# Designing a minibinder against orotidine 5'-phosphate decarboxylase

The target is orotidine 5'-phosphate decarboxylase from Bacillota.

Target sequence: MNNIFIALDFENETLAWEFLNQFPEDVRPAVKIGMELFYREGPAFVEAVKAAGFTVFLDLKLYDIPNTVGHAVRNLARLDIDYLTIHTAGGVEMMQAAVAGAAEGAQSVGVQAPKLLGITQLTSFRKLQCKLPSWLKHRWQNL

Starting binder: MLVLVFNLKTKKLSIKDYEKDQEIDISEDGDIVLVHIKNGKPKKDKDGYLIFPLEKIEIIEEN

Here is the predicted structure of the unmutated complex.
Amino acid sequence: MNNIFIALDFENETLAWEFLNQFPEDVRPAVKIGMELFYREGPAFVEAVKAAGFTVFLDLKLYDIPNTVGHAVRNLARLDIDYLTIHTAGGVEMMQAAVAGAAEGAQSVGVQAPKLLGITQLTSFRKLQCKLPSWLKHRWQNL
Amino acid sequence: MLVLVFNLKTKKLSIKDYEKDQEIDISEDGDIVLVHIKNGKPKKDKDGYLIFPLEKIEIIEEN
């Protein structure tokens, strides 16, 4: 099983497509779309990447009051994305709202709900410990 | 130096240590291995590989 995701760290969709088009038509690796590209190119780019057959991890690390996150996830689930990050610091109520929003949004357009990934800075840095910023070390010293 | 390698024959992605010609062991328990490609064009060698130098690697574990 191949769980490698390629981060689309490009300034715009033109550069992203130049990269993606290097793969043969019958090979569509998994990709991650982050805040920079998403806020520039929006949902239409995400839909185009999904339509081209790529697995899409939308990495927005949603963190807000439960109602806001639930509504945002509902909207994002309509894009047929495969993964979406939420920040575990938001707590159980926010995460429950996200799960409900994902189901509602996906059902509204007949697609499968995205898998919601709870992220923490500890999990991300545990495997790359030599590069922790100083403010993050304080938080992890209490764990 | 770590690189992402795409084998055009097998259509397999892997992560290798370029200097040691060693594939890096990736978690098989459902973790997401997120790779960040360095700016620049990939190298294409004569044996059918696309080689992308990596900026960094992150592991995302499901909680």
């Amino acid at each position: 099983m191949n769980n490698i995701f390629i981060a689309l760290d490009f300034e715009n969709e033109t550069l992203a497509w130049e990269f993606l088009n290097q793969f043969p038509e019958d090979v569509r690796p998994a990709v991650k779309i982050g805040m920079e590209l998403f806020y520039r190119e929006g949902p239409a780019f995400v839909e185009a990447v999904k339509a081209a057959g790529f697995t899409v991890f939308l990495d927005l690390k949603l963190y807000d009051i439960p109602n806001t996150v639930g509504h945002a996830v509902r909207n994002l689930a309509r894009l047929d994305i495969d993964y979406l990050t939420i920040h575990t610091a938001g707590g159980v109520e926010m995460m429950q709202a996200a799960v409900a929003g994902a189901a509602e949004g996906a059902q509204s357009v007949g697609v499968q709900a995205p898998k919601l990934l709870g992220i923490t800075q500890l999990t991300s840095f545990r495997k790359l410990q030599c590069k922790l910023p100083s403010w993050l070390k304080h938080r992890w010293q209490n764990l | 130096m770590l690189v992402l390698v795409f084998n055009l024959k097998t259509k397999k992605l892997s992560i290798k240590d370029y200097e040691k010609d060693q594939e890096i062991d990736i978690s098989e328990d459902g973790d997401i291995v997120l790779v960040h490609i360095k700016n620049g064009k990939p190298k294409k060698d004569k044996d059918g590989y696309l080689i992308f130098p990596l900026e960094k690697i992150e592991i995302i574990e499901e909680n």

Every structure and effect described here is a computed prediction, and nothing was measured in the laboratory.

## The pairing strand and its surroundings

The first mutant, L34F, leaves predicted affinity about level with the template, the best design so far. Binder Leu34 lies in the strand that pairs with the target and touches target Phe5, Ala7 and Lys32. The larger phenylalanine trades Ala7 for target Phe57 as the pose shifts, apparently an even exchange.

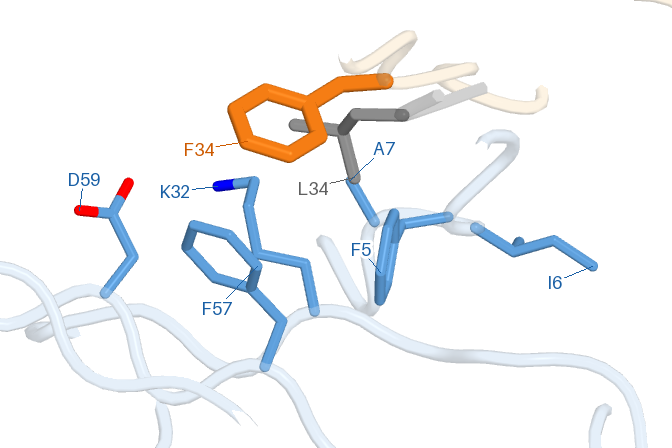
L34F near target Phe5, Ala7, Lys32 and Phe57, with the old side chain gray, the new one orange and target residues blue. Dashes in these pictures mark polar contacts in a single prediction; the text goes by what most predictions agree on, which may be fewer bonds.

With I15S/V33N, predicted affinity falls sharply. Binder Ile15 and Val33 both lie against target Ile4 in the template, and Val33 makes backbone hydrogen bonds with target Asn3 and Phe5. The mutant has no reliable pose. Two polar replacements may leave Ile4 poorly covered, though their effects cannot be separated.

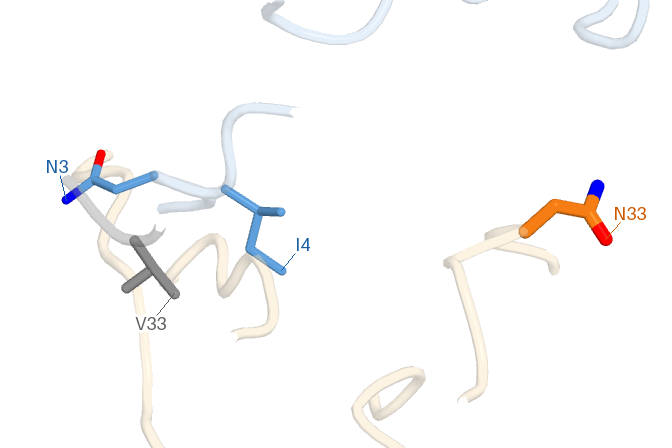
V33N beside target Asn3 and Ile4, with the mutant laid onto the template's pose.

The predicted effect of I59T is neutral. Binder Ile59 only grazes target Lys127, and threonine finds no stable partner, so there seems to be little to lose here.

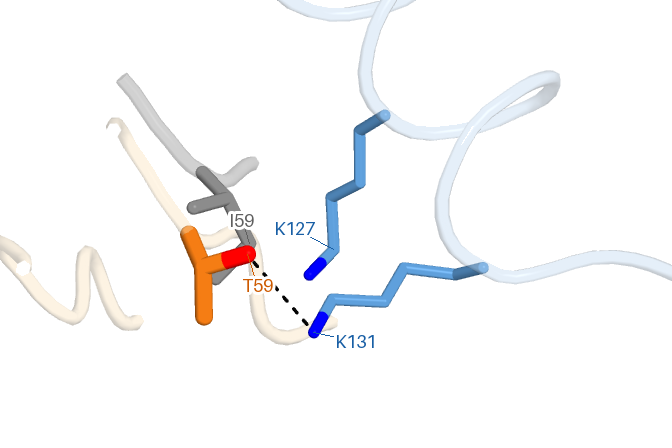
I59T near target Lys127 and Lys131.

Predicted affinity is lower for L13Y/E58V. On the binder's second strand, tyrosine turns a marginal contact with target Ile4 into a firm one, while Val58 gives up glutamate's faint touch on target Ser124. In the shifted pose, the binder gains some contacts but loses those from Phe6 to target Pro24 and from Leu34 to target Ala7. Neither edit can be singled out.

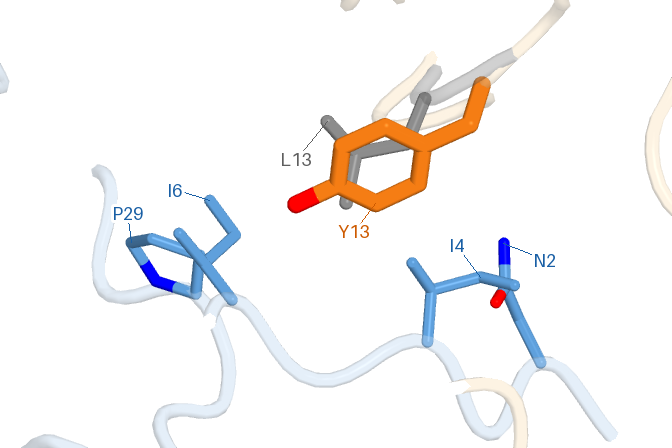
L13Y among target Asn2, Ile4, Ile6 and Pro29, with the old binder laid onto the new pose.

V33H makes little difference to predicted affinity. Histidine loses valine's contact with target Ile4 but keeps the backbone bonds to target Asn3 and Phe5, and binder Ile26 now reaches Ile4. Strand pairing uses main-chain atoms, which may explain the tolerance.

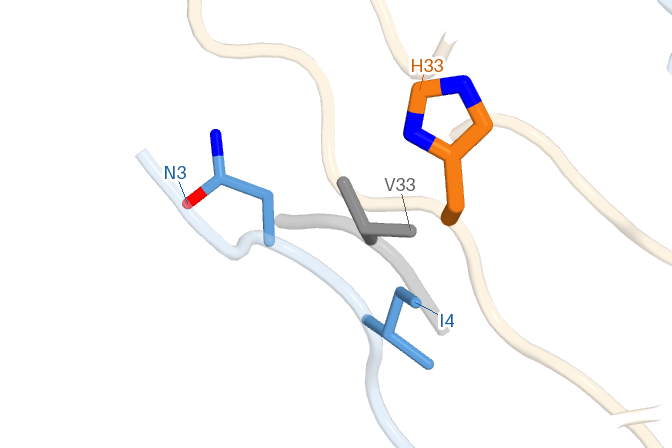
V33H beside target Asn3 and Ile4.

## Around the target's aromatic residues

G40P raises predicted affinity and becomes the template. Binder Gly40, in a loop, has no lasting target contact. Proline settles against target Phe10 and Phe19 and makes a backbone hydrogen bond to target Gln22. Its nonpolar ring suits aromatic neighbours and may also stiffen the loop. Elsewhere, binder Leu13 gains contact with target Ile4, and binder Glu61 with target Arg126.

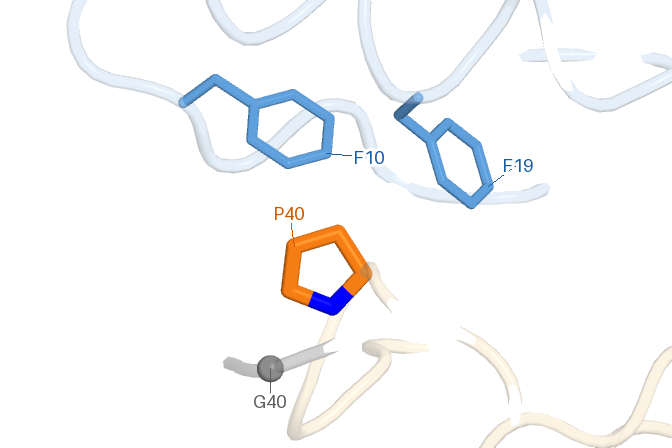
G40P beside target Phe10 and Phe19, with the old binder laid onto the new pose.

For F6V/S27Y, the predicted effect is strongly negative. In the template, binder Phe6 covers target Phe23, Pro24 and Val27, while binder Ser27 just brushes target Asn3. The mutant cannot be placed with confidence. Valine may be too short for that patch, or tyrosine too bulky for the loop.

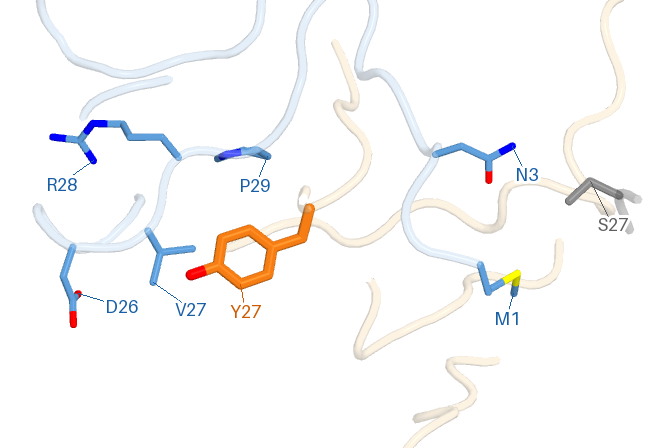
S27Y near target Asn3, Asp26, Val27 and Pro29, with the mutant laid onto the template's pose.

Predicted affinity decreases with V33S/P42I. Serine preserves valine's backbone bonds and its contact with target Ile4, but isoleucine loses the loop proline's contact with target Gln22. Binder Glu61 also loses its salt bridge to target Arg126. The loop edit is a plausible cause, although it is not tested alone.

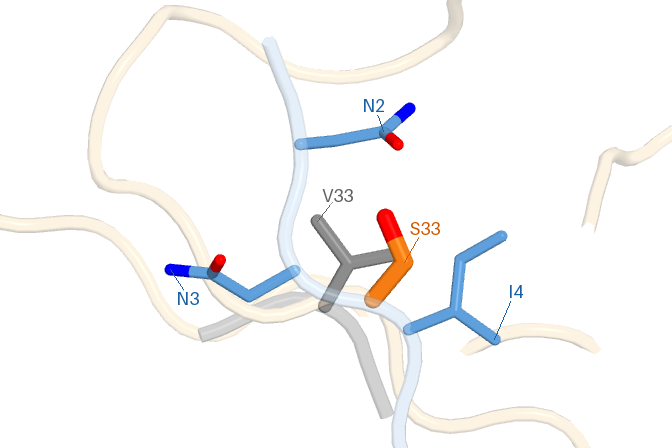
V33S beside target Asn2, Asn3 and Ile4.

L13F leaves predicted affinity essentially unchanged. Binder Leu13 rests on target Ile4, whereas phenylalanine reaches target Phe23, Val27 and Pro29. The ring suits this nonpolar patch, yet the added contact brings no net gain in the shifted pose, and the template keeps leucine.

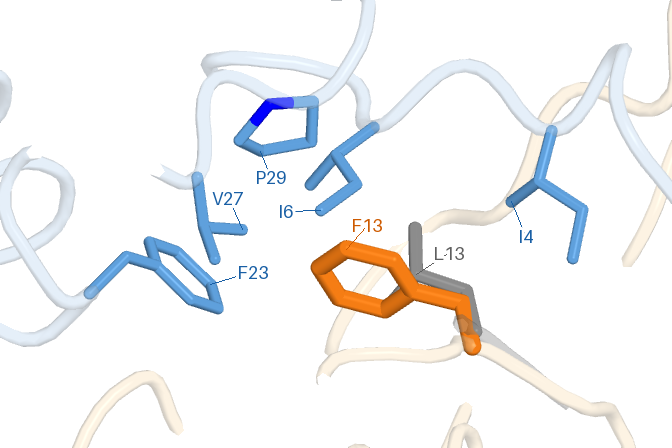
L13F among target Ile4, Phe23, Val27 and Pro29.

The predicted effect of P40Y/I57N is negative. Tyrosine retains proline's contacts with target Phe10, Phe19 and Gln22, and binder position 57 stays clear of the target. These contacts do not explain the loss; a looser loop or a less stable binder fold are possibilities.

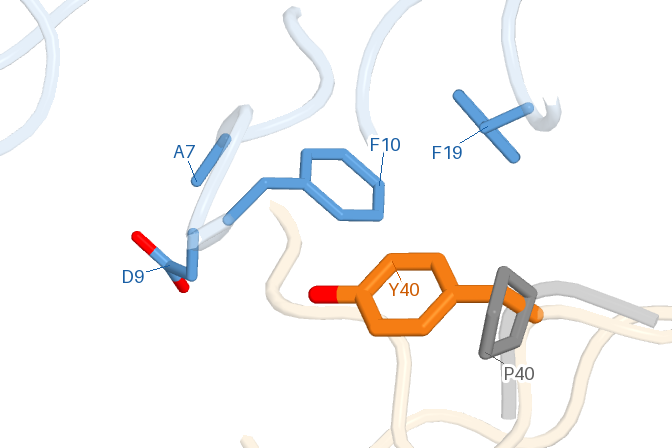
P40Y near target Ala7, Asp9, Phe10 and Phe19.

## The rim and the paired strands

Predicted affinity holds steady with I26L. Binder Ile26, in a loop, only skims target Gln129 and Leu132, and leucine makes no persistent contact. Those glancing contacts appear dispensable.

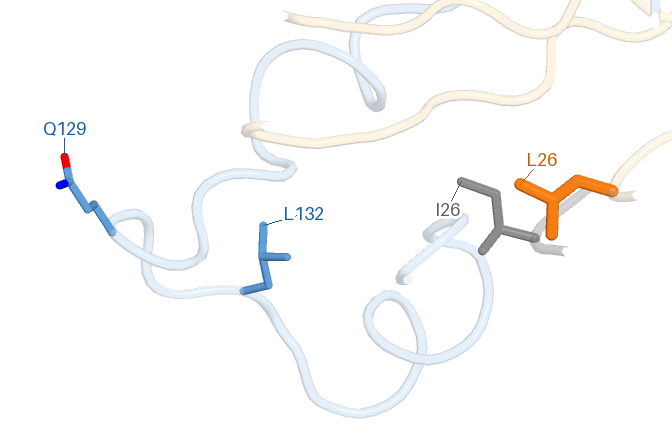
I26L near target Gln129 and Leu132.

With V35K/P42A, predicted affinity is much lower. Binder Val35 sits in the pairing strand against target Ile4 and Ile6. Lysine keeps the backbone bonds to target Phe5 and Ala7 but loses Ile6, while binder Ala42 swaps proline's packing against target Gln22 for a backbone bond. Other nonpolar contacts, including binder Ile15 with target Ile4, disappear. A charge among these hydrophobic side chains is probably costly, but the loop edit may contribute.

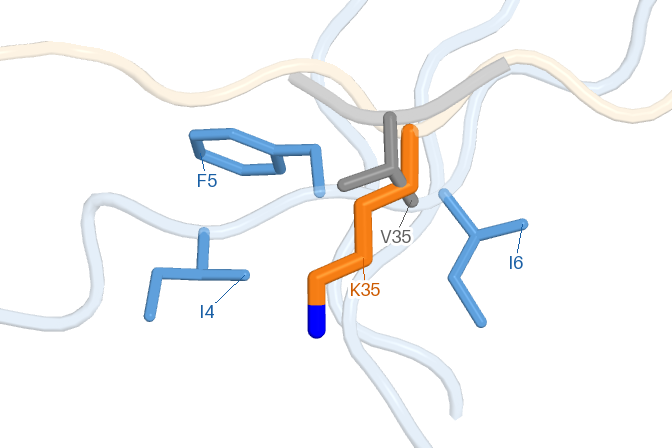
V35K beside target Ile4, Phe5 and Ile6.

K11R has a neutral predicted effect. Like binder Lys11, arginine forms a salt bridge with target Asp26 and leans against target Val27. Either long, positive side chain seems to serve.

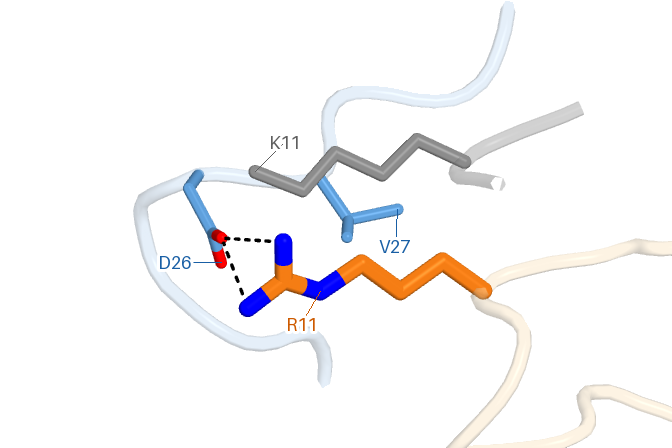
K11R beside target Asp26 and Val27.

Predicted affinity is about the same after E58S. Binder Glu58 has only a faint contact with target Ser124, and serine has no consistent one, suggesting that this charge contributes little.

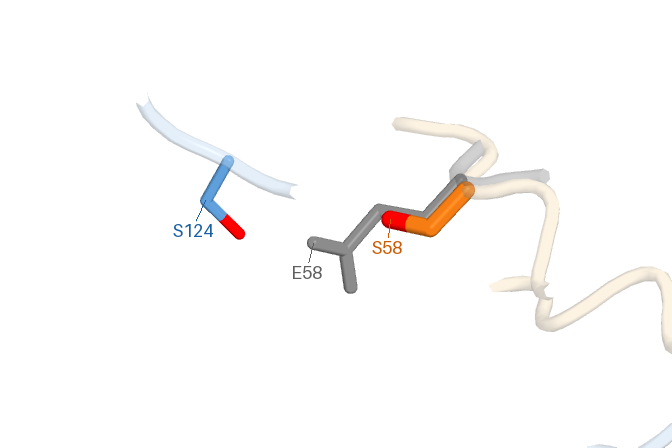
E58S near target Ser124.

Predicted affinity increases with D31I, which is carried forward alongside G40P. Binder Asp31, at the start of the pairing strand, hardly meets target Asn3 in the template, but isoleucine makes a backbone hydrogen bond to it. Binder Ile26 now bonds to Asn3 too, and joins binder Leu4 against target Ile4. Isoleucine favors strand geometry more than aspartate does, so the benefit may come from better backbone placement.

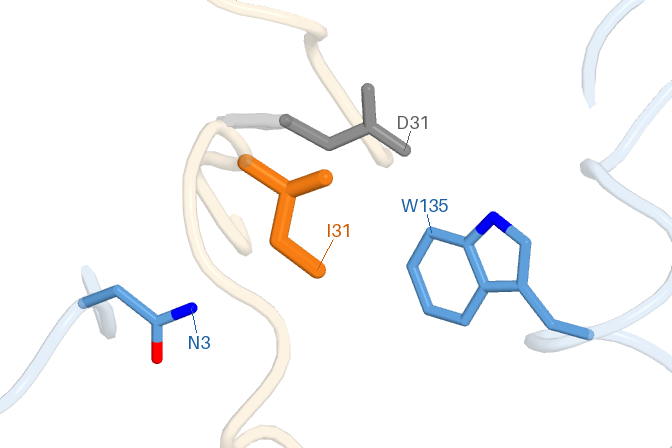
D31I near target Asn3 and Trp135.

## Nonpolar patches beside the strands

L34V barely moves predicted affinity. Valine gives up leucine's contacts with target Phe5 and Ala7, keeps target Lys32 and gains target Phe57. Together with L34F, this suggests that binder position 34 accepts nonpolar side chains of varied size.

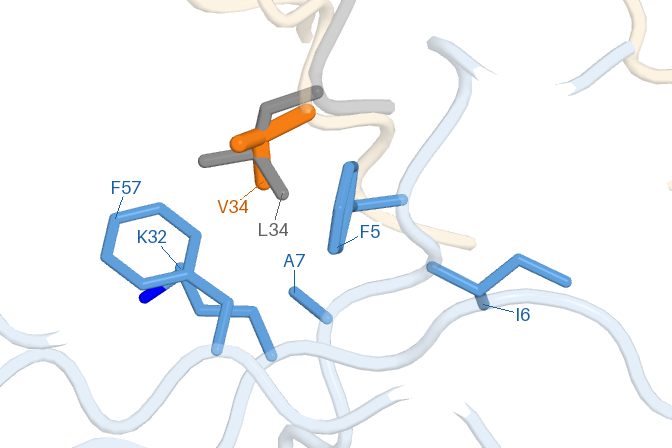
L34V among target Phe5, Ala7, Lys32 and Phe57.

Predicted affinity rises with F6L/L13F, and both edits are kept. Binder Leu6 retains target Phe23 and Val27 but releases Pro24. Binder position 13, touching only target Pro29 in the template, now reaches Phe23 and Val27 as well. The smaller residue may make room for the new ring. However, F6L is never tested alone and L13F was neutral on an earlier template, so the credit belongs to the pair.

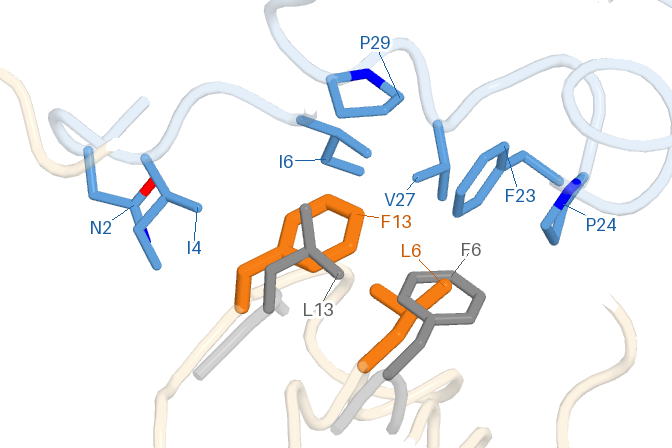
F6L/L13F beside target Phe23, Pro24, Val27 and Pro29.

## The whole interface

The best design overall carries F6L/L13F/D31I/G40P. Its modelled interface is confident, and its predicted affinity is far higher than that of the starting binder.

Final binder: MLVLVLNLKTKKFSIKDYEKDQEIDISEDGIIVLVHIKNPKPKKDKDGYLIFPLEKIEIIEEN

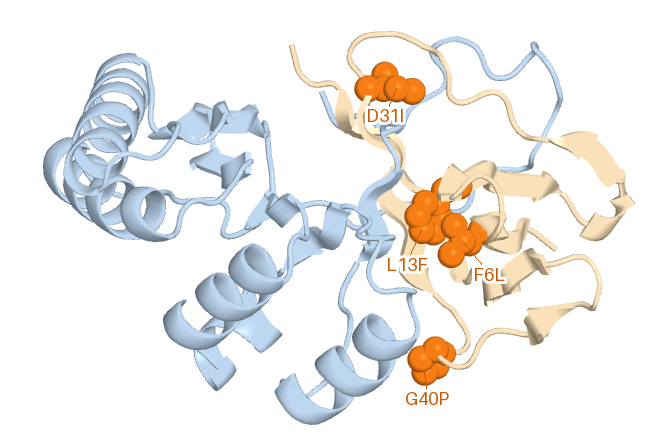
The final complex, with the target pale blue, the binder pale orange and the side chains that differ from the start as orange spheres.

The predictions favor a binder strand whose backbone pairs with target Asn3, Phe5 and Ala7 through positions 31, 33 and 35, with strand-friendly isoleucine at 31. Aliphatic side chains at binder positions 4, 15, 35 and 37 cover target Ile4 and Ile6.

Beside that strand, they favor leucine at binder position 6 combined with phenylalanine at 13, over target Phe23, Val27 and Pro29. Proline suits position 40, against target Phe10 and Phe19, and a positive side chain at 11 complements target Asp26. Binder position 34 accepts several nonpolar residues, 33 tolerates histidine, and 58 and 59 appear to matter little.

The changes to avoid are less certain, because each comes from a double mutant. The predictions caution against a charge at binder position 35, polar residues at both 15 and 33, valine at 6 combined with tyrosine at 27, tyrosine at 13 combined with valine at 58, and replacing either loop proline at 40 or 42.